The target is a tail assembly chaperone with this sequence: MAKLELDGREFDFNRVSTQDALKVKSAMMILANEKSSMQDYEKANQVLDDLAFKYLKVKNSDGNWLENIDEYAFSALFENEMAGIEIVAKFQERLKGFLNALPSFQTAEAKARLEK

The starting binder is an antibody Fv with these VH and VL chains: VH: EVQLVQSGAEVKKPGESLKISCKGSGYTFDWVAIAWVRQMPGKGLEWMGMILLVDSIIRYSPSFQGQVTISADKSITTAYLQWSSLKASDTAMYYCARTDYSIDFSLQYWGQGTLVTVSS VL: DIVMTQTPLSSPVTLGQPASISCRSSQSVLLFSSHDYLSWLQQRPGQPPRLLIYKVSNRASGVPDRFSGSGAGTDFTLKISRVEAEDVGVYYCMQSASRTDTFGGGTKVEIK

Modelled complex:
């Protein structure tokens, strides 16, 4: 509910679907697992980035919310090199309660959810 | 469908000013960037800069910073590339290119080019 | 700026034979842990550039499947499985991961 802002631009996230929230949970489980391969880590990070940007919205100078922000448009709006990391961190933070309410599953299922 | 139509070829003398245009057709765009690309005779492609039409955010290649001005008029979906004082070394083909929002930053749509010739 | 180095500069190829073009970046073209922002363009004689491949390996609309891209880190490759007459032209890699985009120097593909 708190207003999110970075580099003087307000941002927020649209409501995340249950299917995509399960992918976020899956990615985070893989990243927390010391036995994951480097390839698994890379895939999990890619999924987190993709989903964070899928739900991201940013307020423009006219006060309107802009959606469907790809990584290039984001880099044009935010000159802070750490901005992408901060956006993904805030995305995970926003979902924390929802992710904790989702069903438990094992790492093998988590990998399957990320592969499609 | 997206089309980019550039203004016609120009023959100029050193010291003259010039403004060339790139007119897009299509929808109202939230996340459209128009890039300008130079190709000197017989040479490769050089990215000059771009304008993101939302909030008119402009970025220049360091090689072109202060050498040209990029601008746009969103009401007629037109981007501009402009010199205050042309040099013979500005003789080149100039392309505009537009991102396709659905395939990230790929320069999917290209104009036909504007040949600029600067000679005494 | 990220420097993009292409090899070879010229690739004369017999019709129906493969061609392979290499592009090396001076630093990572990975944006936000997500994707490598590496594209390939084709410029036929007398024509504007045309997008072939984006994000390393994705073919743009209308690009034949004889074109493929691969690579990771700083090393990327464009392959043409069987060169056709219409494939003559100059091929450029391009990175879009930094504040400024940069092109490779180009590789001329020609029929010998």
């Amino acid at each position: 509910m708190a207003k999110l802002e970075l580099d003087g631009r307000e941002f927020d996230f649209n409501r995340v679907s249950t299917q995509d929230a399960l992918k976020v949970k899956s990615a985070m489980m893989i990243l927390a697992n010391e036995k994951s391969s480097m390839q698994d880590y890379e895939k999990a990070n890619q999924v987190l980035d993709d989903l964070a940007f899928k739900y991201l919205k940013v307020k423009n100078s006219d006060g309107n919310w802009l959606e469907n922000i790809d990584e290039y448009a984001f880099s044009a709006l935010f000159e802070n090199e750490m901005a992408g990391i901060e956006i993904v961190a805030k995305f995970q933070e926003r979902l924390k309660g929802f992710l904790n309410a989702l069903p438990s599953f094992q790492t093998a299922e988590a990998k399957a959810r990320l592969e499609k | 469908e997206v089309q980019l139509v550039q203004s016609g070829a120009e023959v100029k003398k050193p010291g003259e000013s010039l403004k060339i245009s790139c007119k897009g057709s299509g929808y109202t765009f939230d996340w459209v960037a128009i890039a300008w690309v130079r190709q000197m005779p017989g040479k490769g492609l050089e990215w000059m800069g771009m304008i993101l039409l939302v909030d008119s955010i402009i970025r220049y290649s360091p090689s072109f910073q202060g050498q040209v001005t990029i601008s746009a008029d969103k009401s007629i979906t037109t981007a501009y590339l402009q010199w205050s004082s042309l040099k013979a070394s500005d003789t080149a083909m100039y392309y505009c290119a537009r991102t396709d929002y659905s395939i990230d930053f790929s320069l999917q749509y290209w104009g036909q080019g504007t040949l600029v010739t600067v000679s005494s | 700026d990220i420097v993009m180095t292409q090899t070879p500069l010229s690739s004369p190829v017999t019709l129906g034979q493969p061609a392979s073009i290499s592009c090396r970046s001076s630093q990572s073209v990975l944006l936000f842990s997500s994707h490598d922002y590496l594209s390939w363009l084709q410029q036929r004689p007398g024509q504007p550039p045309r997008l072939l491949i984006y994000k390393v390996s994705n073919r743009a609309s209308g690009v034949p499947d004889r074109f493929s891209g691969s690579g990771a880190g700083t090393d990327f490759t464009l392959k043409i499985s069987r060169v056709e007459a219409e494939d003559v032209g100059v091929y450029y890699c391009m990175q879009s991961a930094s504040r400024t985009d940069t092109f490779g120097g180009g590789t001329k593909v020609e029929i010998k």

Numbering is sequential along each chain, and binder residues always carry VH or VL. The site on the target combines hydrophobic residues, including Phe53, Leu66, Ile69, Tyr72, Phe74 and Leu77, with acidic ones such as Asp49, Asp70, Glu71 and Glu81. All structures and binding outcomes described here are computed, not measured.

## Design 1: VH Asp30

How would you describe the impact of VH D30R on binding? Negative, according to the prediction.

VH Asp30, in CDR-H1, has no steady contact with the target in the starting design. With arginine there, the complex cannot be modelled reliably, and the contacts do not explain why. The starting design stays.

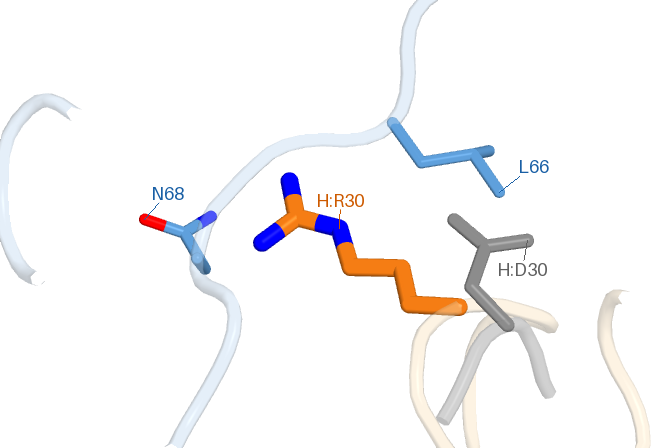
VH D30R is shown near target Leu66 and Asn68, with the old side chain gray, the new one orange and target residues blue. Throughout, dashed lines are the polar contacts of just the one model drawn; some don't hold up in repeat predictions, and the text doesn't count them.

## Design 2: CDR-H3 and CDR-L3

Should I worry that VH F105Y, VH Q108E and VL D101P might harm binding? Yes, it is predicted to worsen.

VH Phe105 rests against target Tyr72, VL Asp101 grazes the same ring, and VH Gln108 makes no lasting contact. The altered binder has no dependable placement, so the blame cannot be assigned. None of the changes is kept.

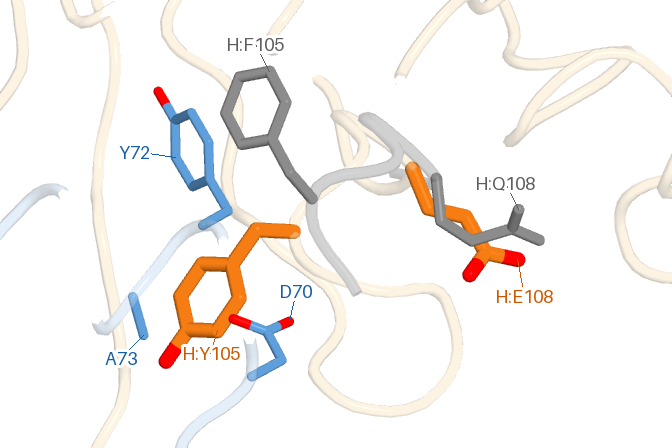
VH F105Y and VH Q108E appear with target Asp70, Tyr72 and Ala73.

## Design 3: VH Phe105

Gain, loss or no change from VH F105V? A large predicted gain.

The valine gives up the phenylalanine's contact with target Tyr72, but nearby in CDR-H3, VH Tyr101 now settles against target Tyr72, Ala73 and Ala76. Removing a bulky ring may let the loop seat better. The gain comes even though VH Met50 leaves target Tyr72 and VL Ser34 loses its backbone hydrogen bonds to target Gln46 and Asp49. This becomes the best design so far.

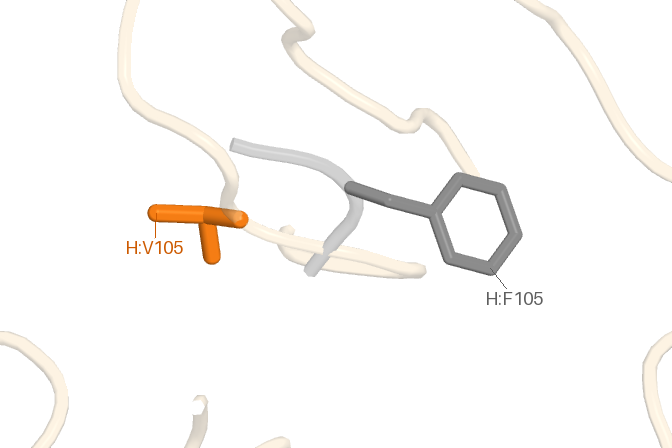
VH F105V is shown with the old binder laid onto the new pose.

## Design 4: VH Ser106 and VL Ser33

Is binding preserved, improved or reduced following VH S106V and VL S33Y? Preserved, as modelled.

In CDR-H3, VH Val106 replaces a hydrogen bond to target Tyr72 with nonpolar contact, and VL Ser96 also loses its bond to that residue. In CDR-L1, VL Tyr33 still touches target Gln46, reaches Asn45 and bonds through its backbone to Asp49. These effects may cancel, and neither change is kept.

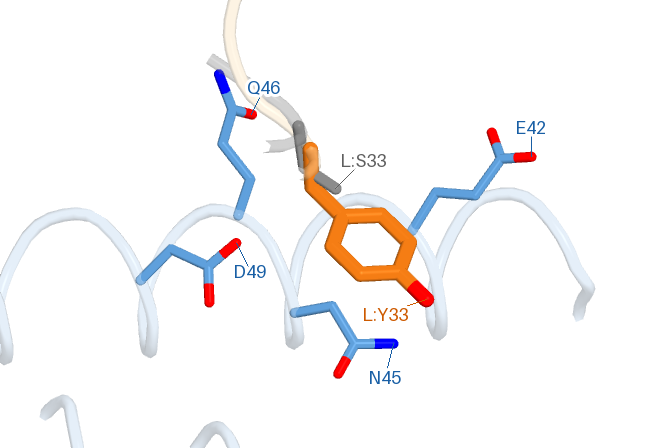
VL S33Y is drawn with target Glu42, Asn45, Gln46 and Asp49.

## Design 5: CDR-H2 and CDR-L1

What is the impact of VH D55W, VL H35A and VL Y37L? Strongly negative, in the prediction.

VH Asp55 forms a salt bridge with target Arg9 and hydrogen bonds with Ser61, while VL His35 and VL Tyr37 both hydrogen-bond to target Glu71. The largely nonpolar replacements are poorly suited to these roles, which probably explains why no convincing complex emerges. Their separate costs are unknown, and all are dropped.

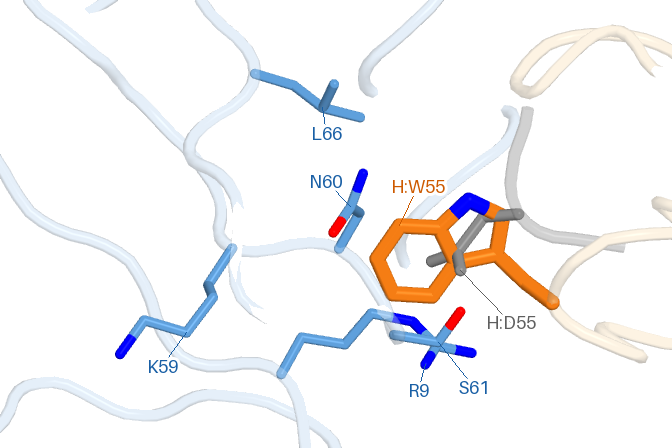
VH D55W is shown among target Arg9, Lys59, Asn60, Ser61 and Leu66.

## Design 6: VL Phe32

Is VL F32R a cause for concern? Yes, binding is predicted to worsen sharply.

VL Phe32, in CDR-L1, nestles among target Phe53, Glu71, Phe74 and Gly84. With arginine, the binder has no reliable position on the target. Despite the acidic surroundings, this partly aromatic patch seems to need a ring rather than a positive charge. The phenylalanine stays.

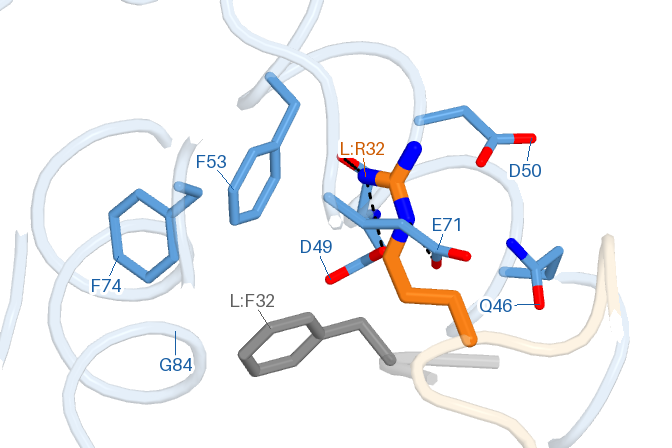
VL F32R appears with target Gln46, Asp49, Asp50, Phe53, Glu71, Phe74 and Gly84.

## Design 7: VL Phe32 and VL Ser96

Do VL F32Y and VL S96W bring a gain, a loss or no change? A predicted loss.

VL Tyr32 keeps the phenylalanine's contacts and adds a hydrogen bond from its backbone to target Glu71. VL Trp96, in CDR-L3, still touches target Tyr72, but the hydrogen bonds that VL Ser96 and VH Ser106 make there disappear. The tryptophan's bulk or the tyrosine's added hydroxyl could be responsible. Both changes are discarded.

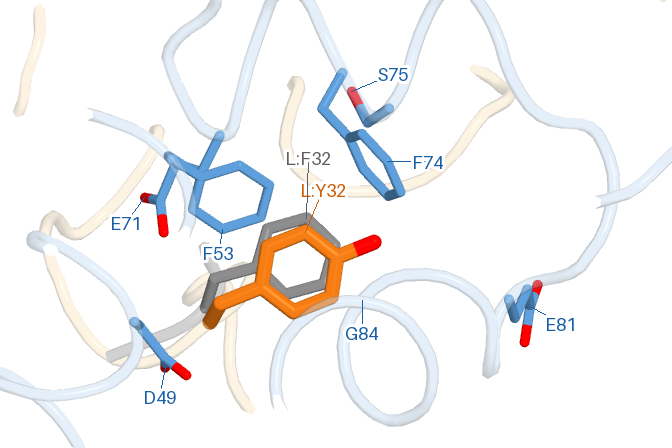
VL F32Y is drawn with target Asp49, Phe53, Glu71, Phe74, Ser75, Glu81 and Gly84.

## Design 8: VH Ser102 and VL Asp101

After VH S102D and VL D101P, is binding preserved, improved or reduced? Greatly reduced, as computed.

Neither original residue touches the target consistently at this stage, and the variant yields no trustworthy complex, so contacts offer no explanation. Extra negative charge in CDR-H3 may suit the acidic site poorly, or proline may distort CDR-L3. The best design so far is unchanged.

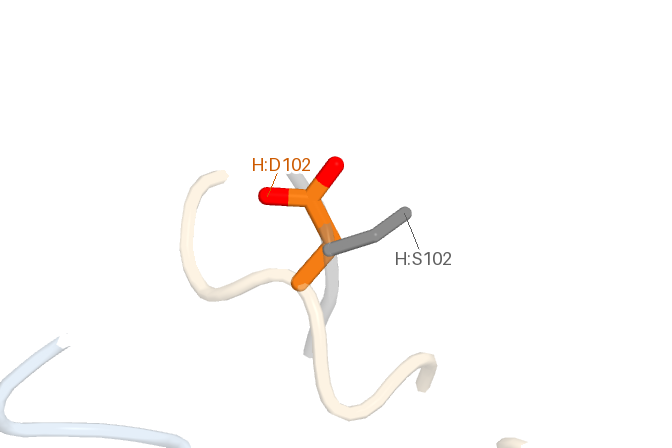
VH S102D is shown with the variant laid onto the earlier design's pose.

## Design 9: VH Asp104 and VH Ser106

How would you describe the effect of VH D104N with VH S106D? It is predicted to be negative.

VH Asp104 lies close to the like charges of target Asp70 and Glu71. Asparagine removes that repulsion and leans on target Asp70 instead of Tyr72. VH Asp106 keeps a hydrogen bond to target Tyr72, but VL Ser96 loses its own. Moving the charge along CDR-H3 may just put it somewhere less favorable. Neither change is carried forward.

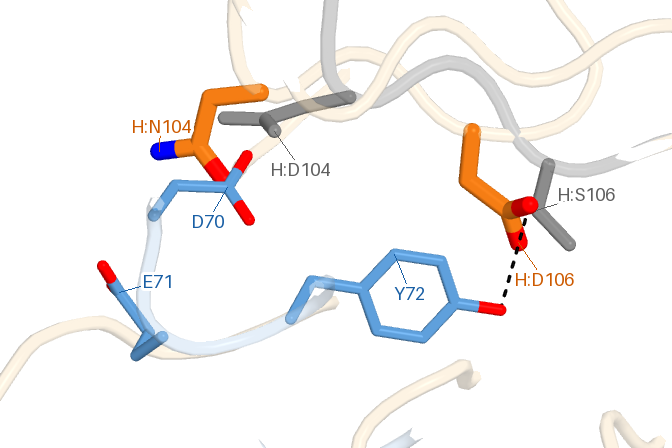
VH D104N and VH S106D appear beside target Asp70, Glu71 and Tyr72.

## Design 10: VL Ser96

Should I be worried about VL S96P? No, it is predicted to leave binding about the same.

Proline loses the serine's hydrogen bond to target Tyr72 but stays against that residue, which VH Ser106 now also presses on. The bond therefore seems dispensable when a compact side chain takes its place. With no advantage, the change is not kept.

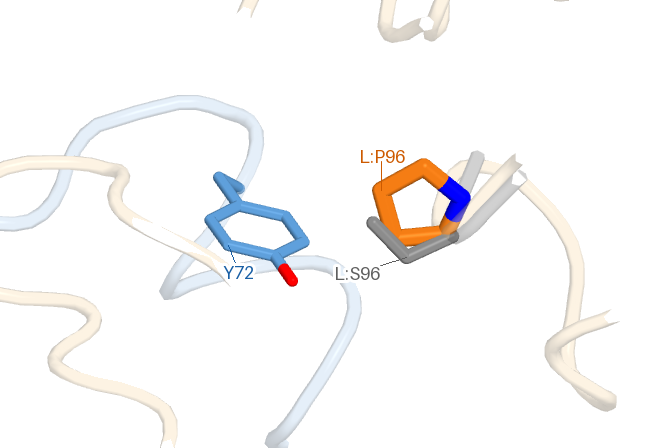
VL S96P is drawn next to target Tyr72.

## Design 11: VH Tyr101 and VL Tyr37

Gain, loss or no change from VH Y101R and VL Y37R? A predicted gain.

VH Arg101 gives up the tyrosine's contacts with target Tyr72, Ala73 and Ala76, lying instead along Asn68 and Asp70 and hydrogen-bonding to the Asn68 backbone. VL Arg37 turns a hydrogen bond with target Glu71 into a salt bridge. Elsewhere, VH Trp31 reaches target Val58, and VH Leu52 shifts from target Ala76 to Ala73 and Leu77. Positive charge plausibly complements this acidic stretch, though neither arginine is tested alone. Both join the best design so far.

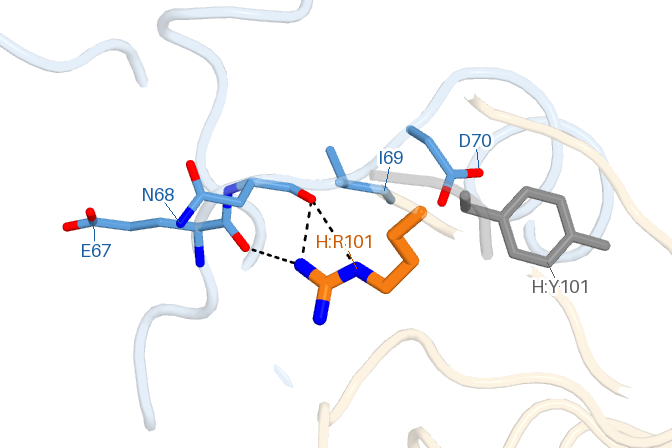
VH Y101R is shown with target Glu67, Asn68, Ile69 and Asp70, the old binder laid onto the new pose.

## Design 12: CDR-H3, CDR-L1 and CDR-L3

Is binding preserved, improved or reduced by VH L107V, VL D36N and VL T100P? Improved, as modelled.

None of these positions has a steady target contact before or after, so the effect is presumably indirect, perhaps through loop shape or reduced negative charge. VH Arg59 gains a hydrogen bond to the backbone of target Leu77, VL Leu31 meets target Glu81, and VL Phe32 reaches target Ile85, while VL Ser34 loses a bond to target Asp50. All three changes are carried forward.

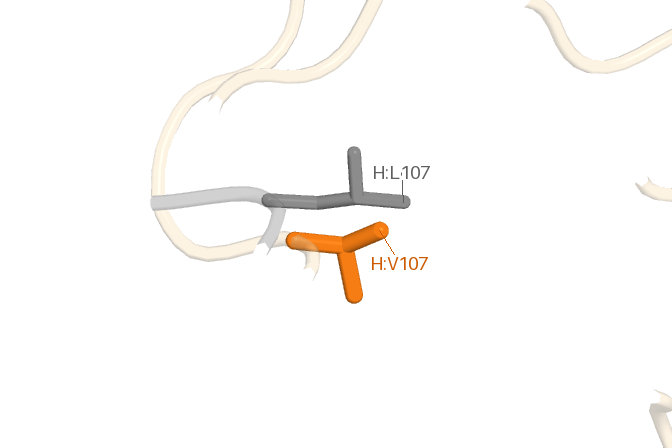
VH L107V is shown in close-up.

## Design 13: VH Met50 and VL Phe32

What impact do VH M50E and VL F32S have? A strongly negative one, by prediction.

VH Met50, in CDR-H2, lies against target Tyr72 and Ala76, and VL Phe32 against target Phe53, Glu71, Phe74 and Ile85. A charged glutamate and a small serine probably serve these hydrophobic contacts badly, and no credible binding arrangement is found. Both changes are rejected.

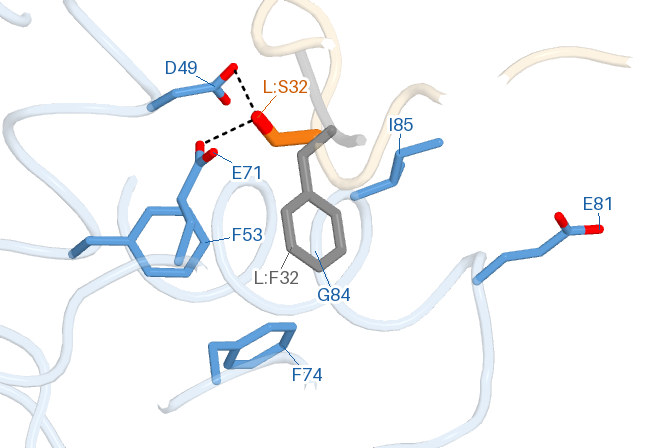
VL F32S appears with target Asp49, Phe53, Glu71, Phe74, Glu81, Gly84 and Ile85.

## Design 14: CDR-H1, CDR-L1 and CDR-L3

Is there reason to worry about VH W31L, VL S34T and VL R99I? Yes, binding is expected to weaken.

VH Leu31 touches target Ile69 and Ala73 but lacks the tryptophan's contacts with Val58, Leu66 and the Glu67 backbone. VL Thr34 only brushes target Gln46, losing the serine's hydrogen bonds to Asp49 and Glu71. VL Ile99 meets target Ala76 but forfeits the arginine's salt bridge to Glu81 and its bonds to the backbone of Ser75, Phe78 and Glu79. New salt bridges elsewhere apparently fail to compensate, and the changes are dropped.

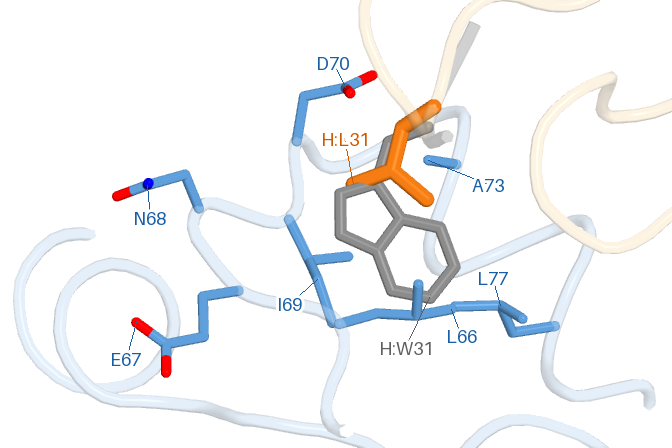
VH W31L is drawn with target Leu66 through Asp70, Ala73 and Leu77.

## Design 15: VH Trp31 and VH Arg59

Gain, loss or no change with VH W31M and VH R59K? A computed loss.

VH Met31 contacts target Leu66, Ile69 and Ala73 but loses Val58 and the hydrogen bond to the Glu67 backbone. In CDR-H2, VH Lys59 merely touches target Ala76, whereas arginine bonds to the backbone of Ala76 and Leu77. Keeping hydrophobicity and charge seems insufficient without the original shapes and hydrogen bonds. Neither change is kept.

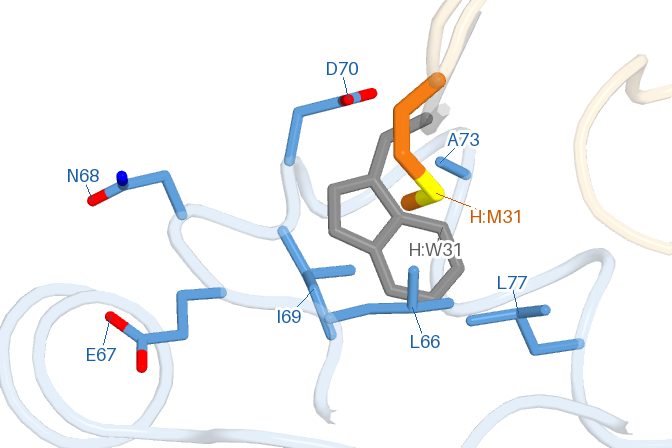
VH W31M appears with target Leu66 through Asp70, Ala73 and Leu77.

## Design 16: VL Asp101

Following VL D101S, is binding preserved, improved or reduced? Preserved, in the prediction.

In the best design so far, VL Asp101 touches and hydrogen-bonds to target Tyr72. Serine only skims that residue, and VL Leu31 loses contact with target Glu81, which suggests that these interactions contribute little. The aspartate stays.

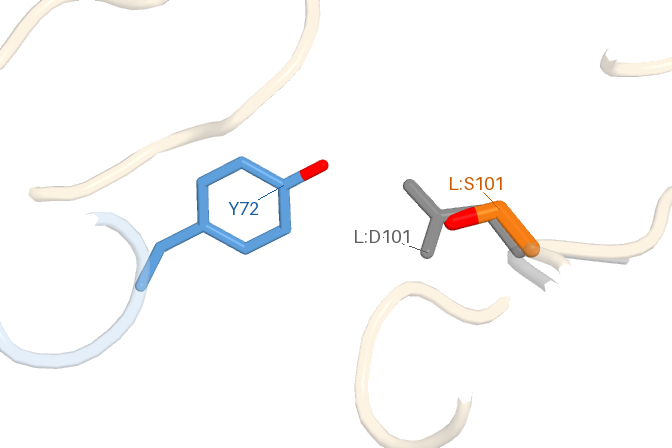
VL D101S is shown beside target Tyr72.

## The best design overall

Which design comes out ahead? Design 12, predicted to bind far better than the start, with a confidently modelled interface. It carries VH Y101R, F105V and L107V, and VL D36N, Y37R and T100P.

Its sequence is: VH: EVQLVQSGAEVKKPGESLKISCKGSGYTFDWVAIAWVRQMPGKGLEWMGMILLVDSIIRYSPSFQGQVTISADKSITTAYLQWSSLKASDTAMYYCARTDRSIDVSVQYWGQGTLVTVSS VL: DIVMTQTPLSSPVTLGQPASISCRSSQSVLLFSSHNRLSWLQQRPGQPPRLLIYKVSNRASGVPDRFSGSGAGTDFTLKISRVEAEDVGVYYCMQSASRPDTFGGGTKVEIK

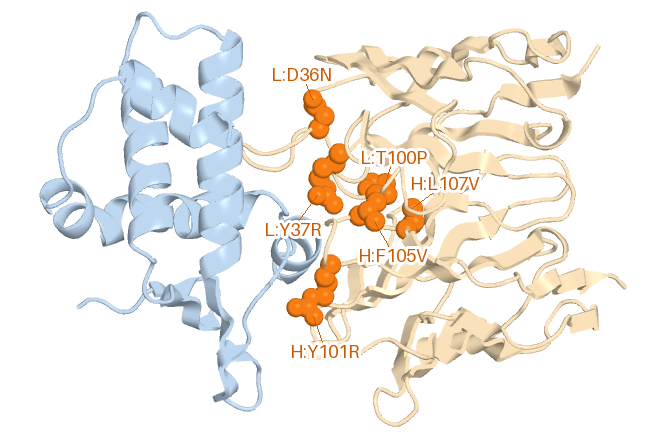
The whole final complex shows the target in pale blue, the binder in pale orange and the side chains that differ from the start as orange spheres.

## What the target wants

What do the predictions favor? They favor an aromatic ring at VL 32 against target Phe53 and Phe74, and a small valine rather than a ring at VH 105. Single changes support both preferences.

The other preferences are inferred from grouped changes. Tryptophan at VH 31 suits the target's Val58, Leu66 and Ile69 patch, and methionine at VH 50 suits target Tyr72 and Ala76. Arginines at VH 101 and VL 37 complement target Asp70 and Glu71, while those at VH 59 and VL 99 hold the target backbone from Ser75 to Glu79. Aspartate at VH 55 pairs with target Arg9, and serine at VL 34 bonds to target Asp49 and Glu71. Loop residues outside the interface also appear to matter.

What is best avoided? Above all, the predictions disfavor arginine at VL 32. They also disfavor combinations that shrink VL Phe32 or VH Trp31, remove polar partners of target Arg9 and Glu71, crowd target Tyr72, place proline at VL 101, or introduce acidic side chains at VH 50, 102 or 106.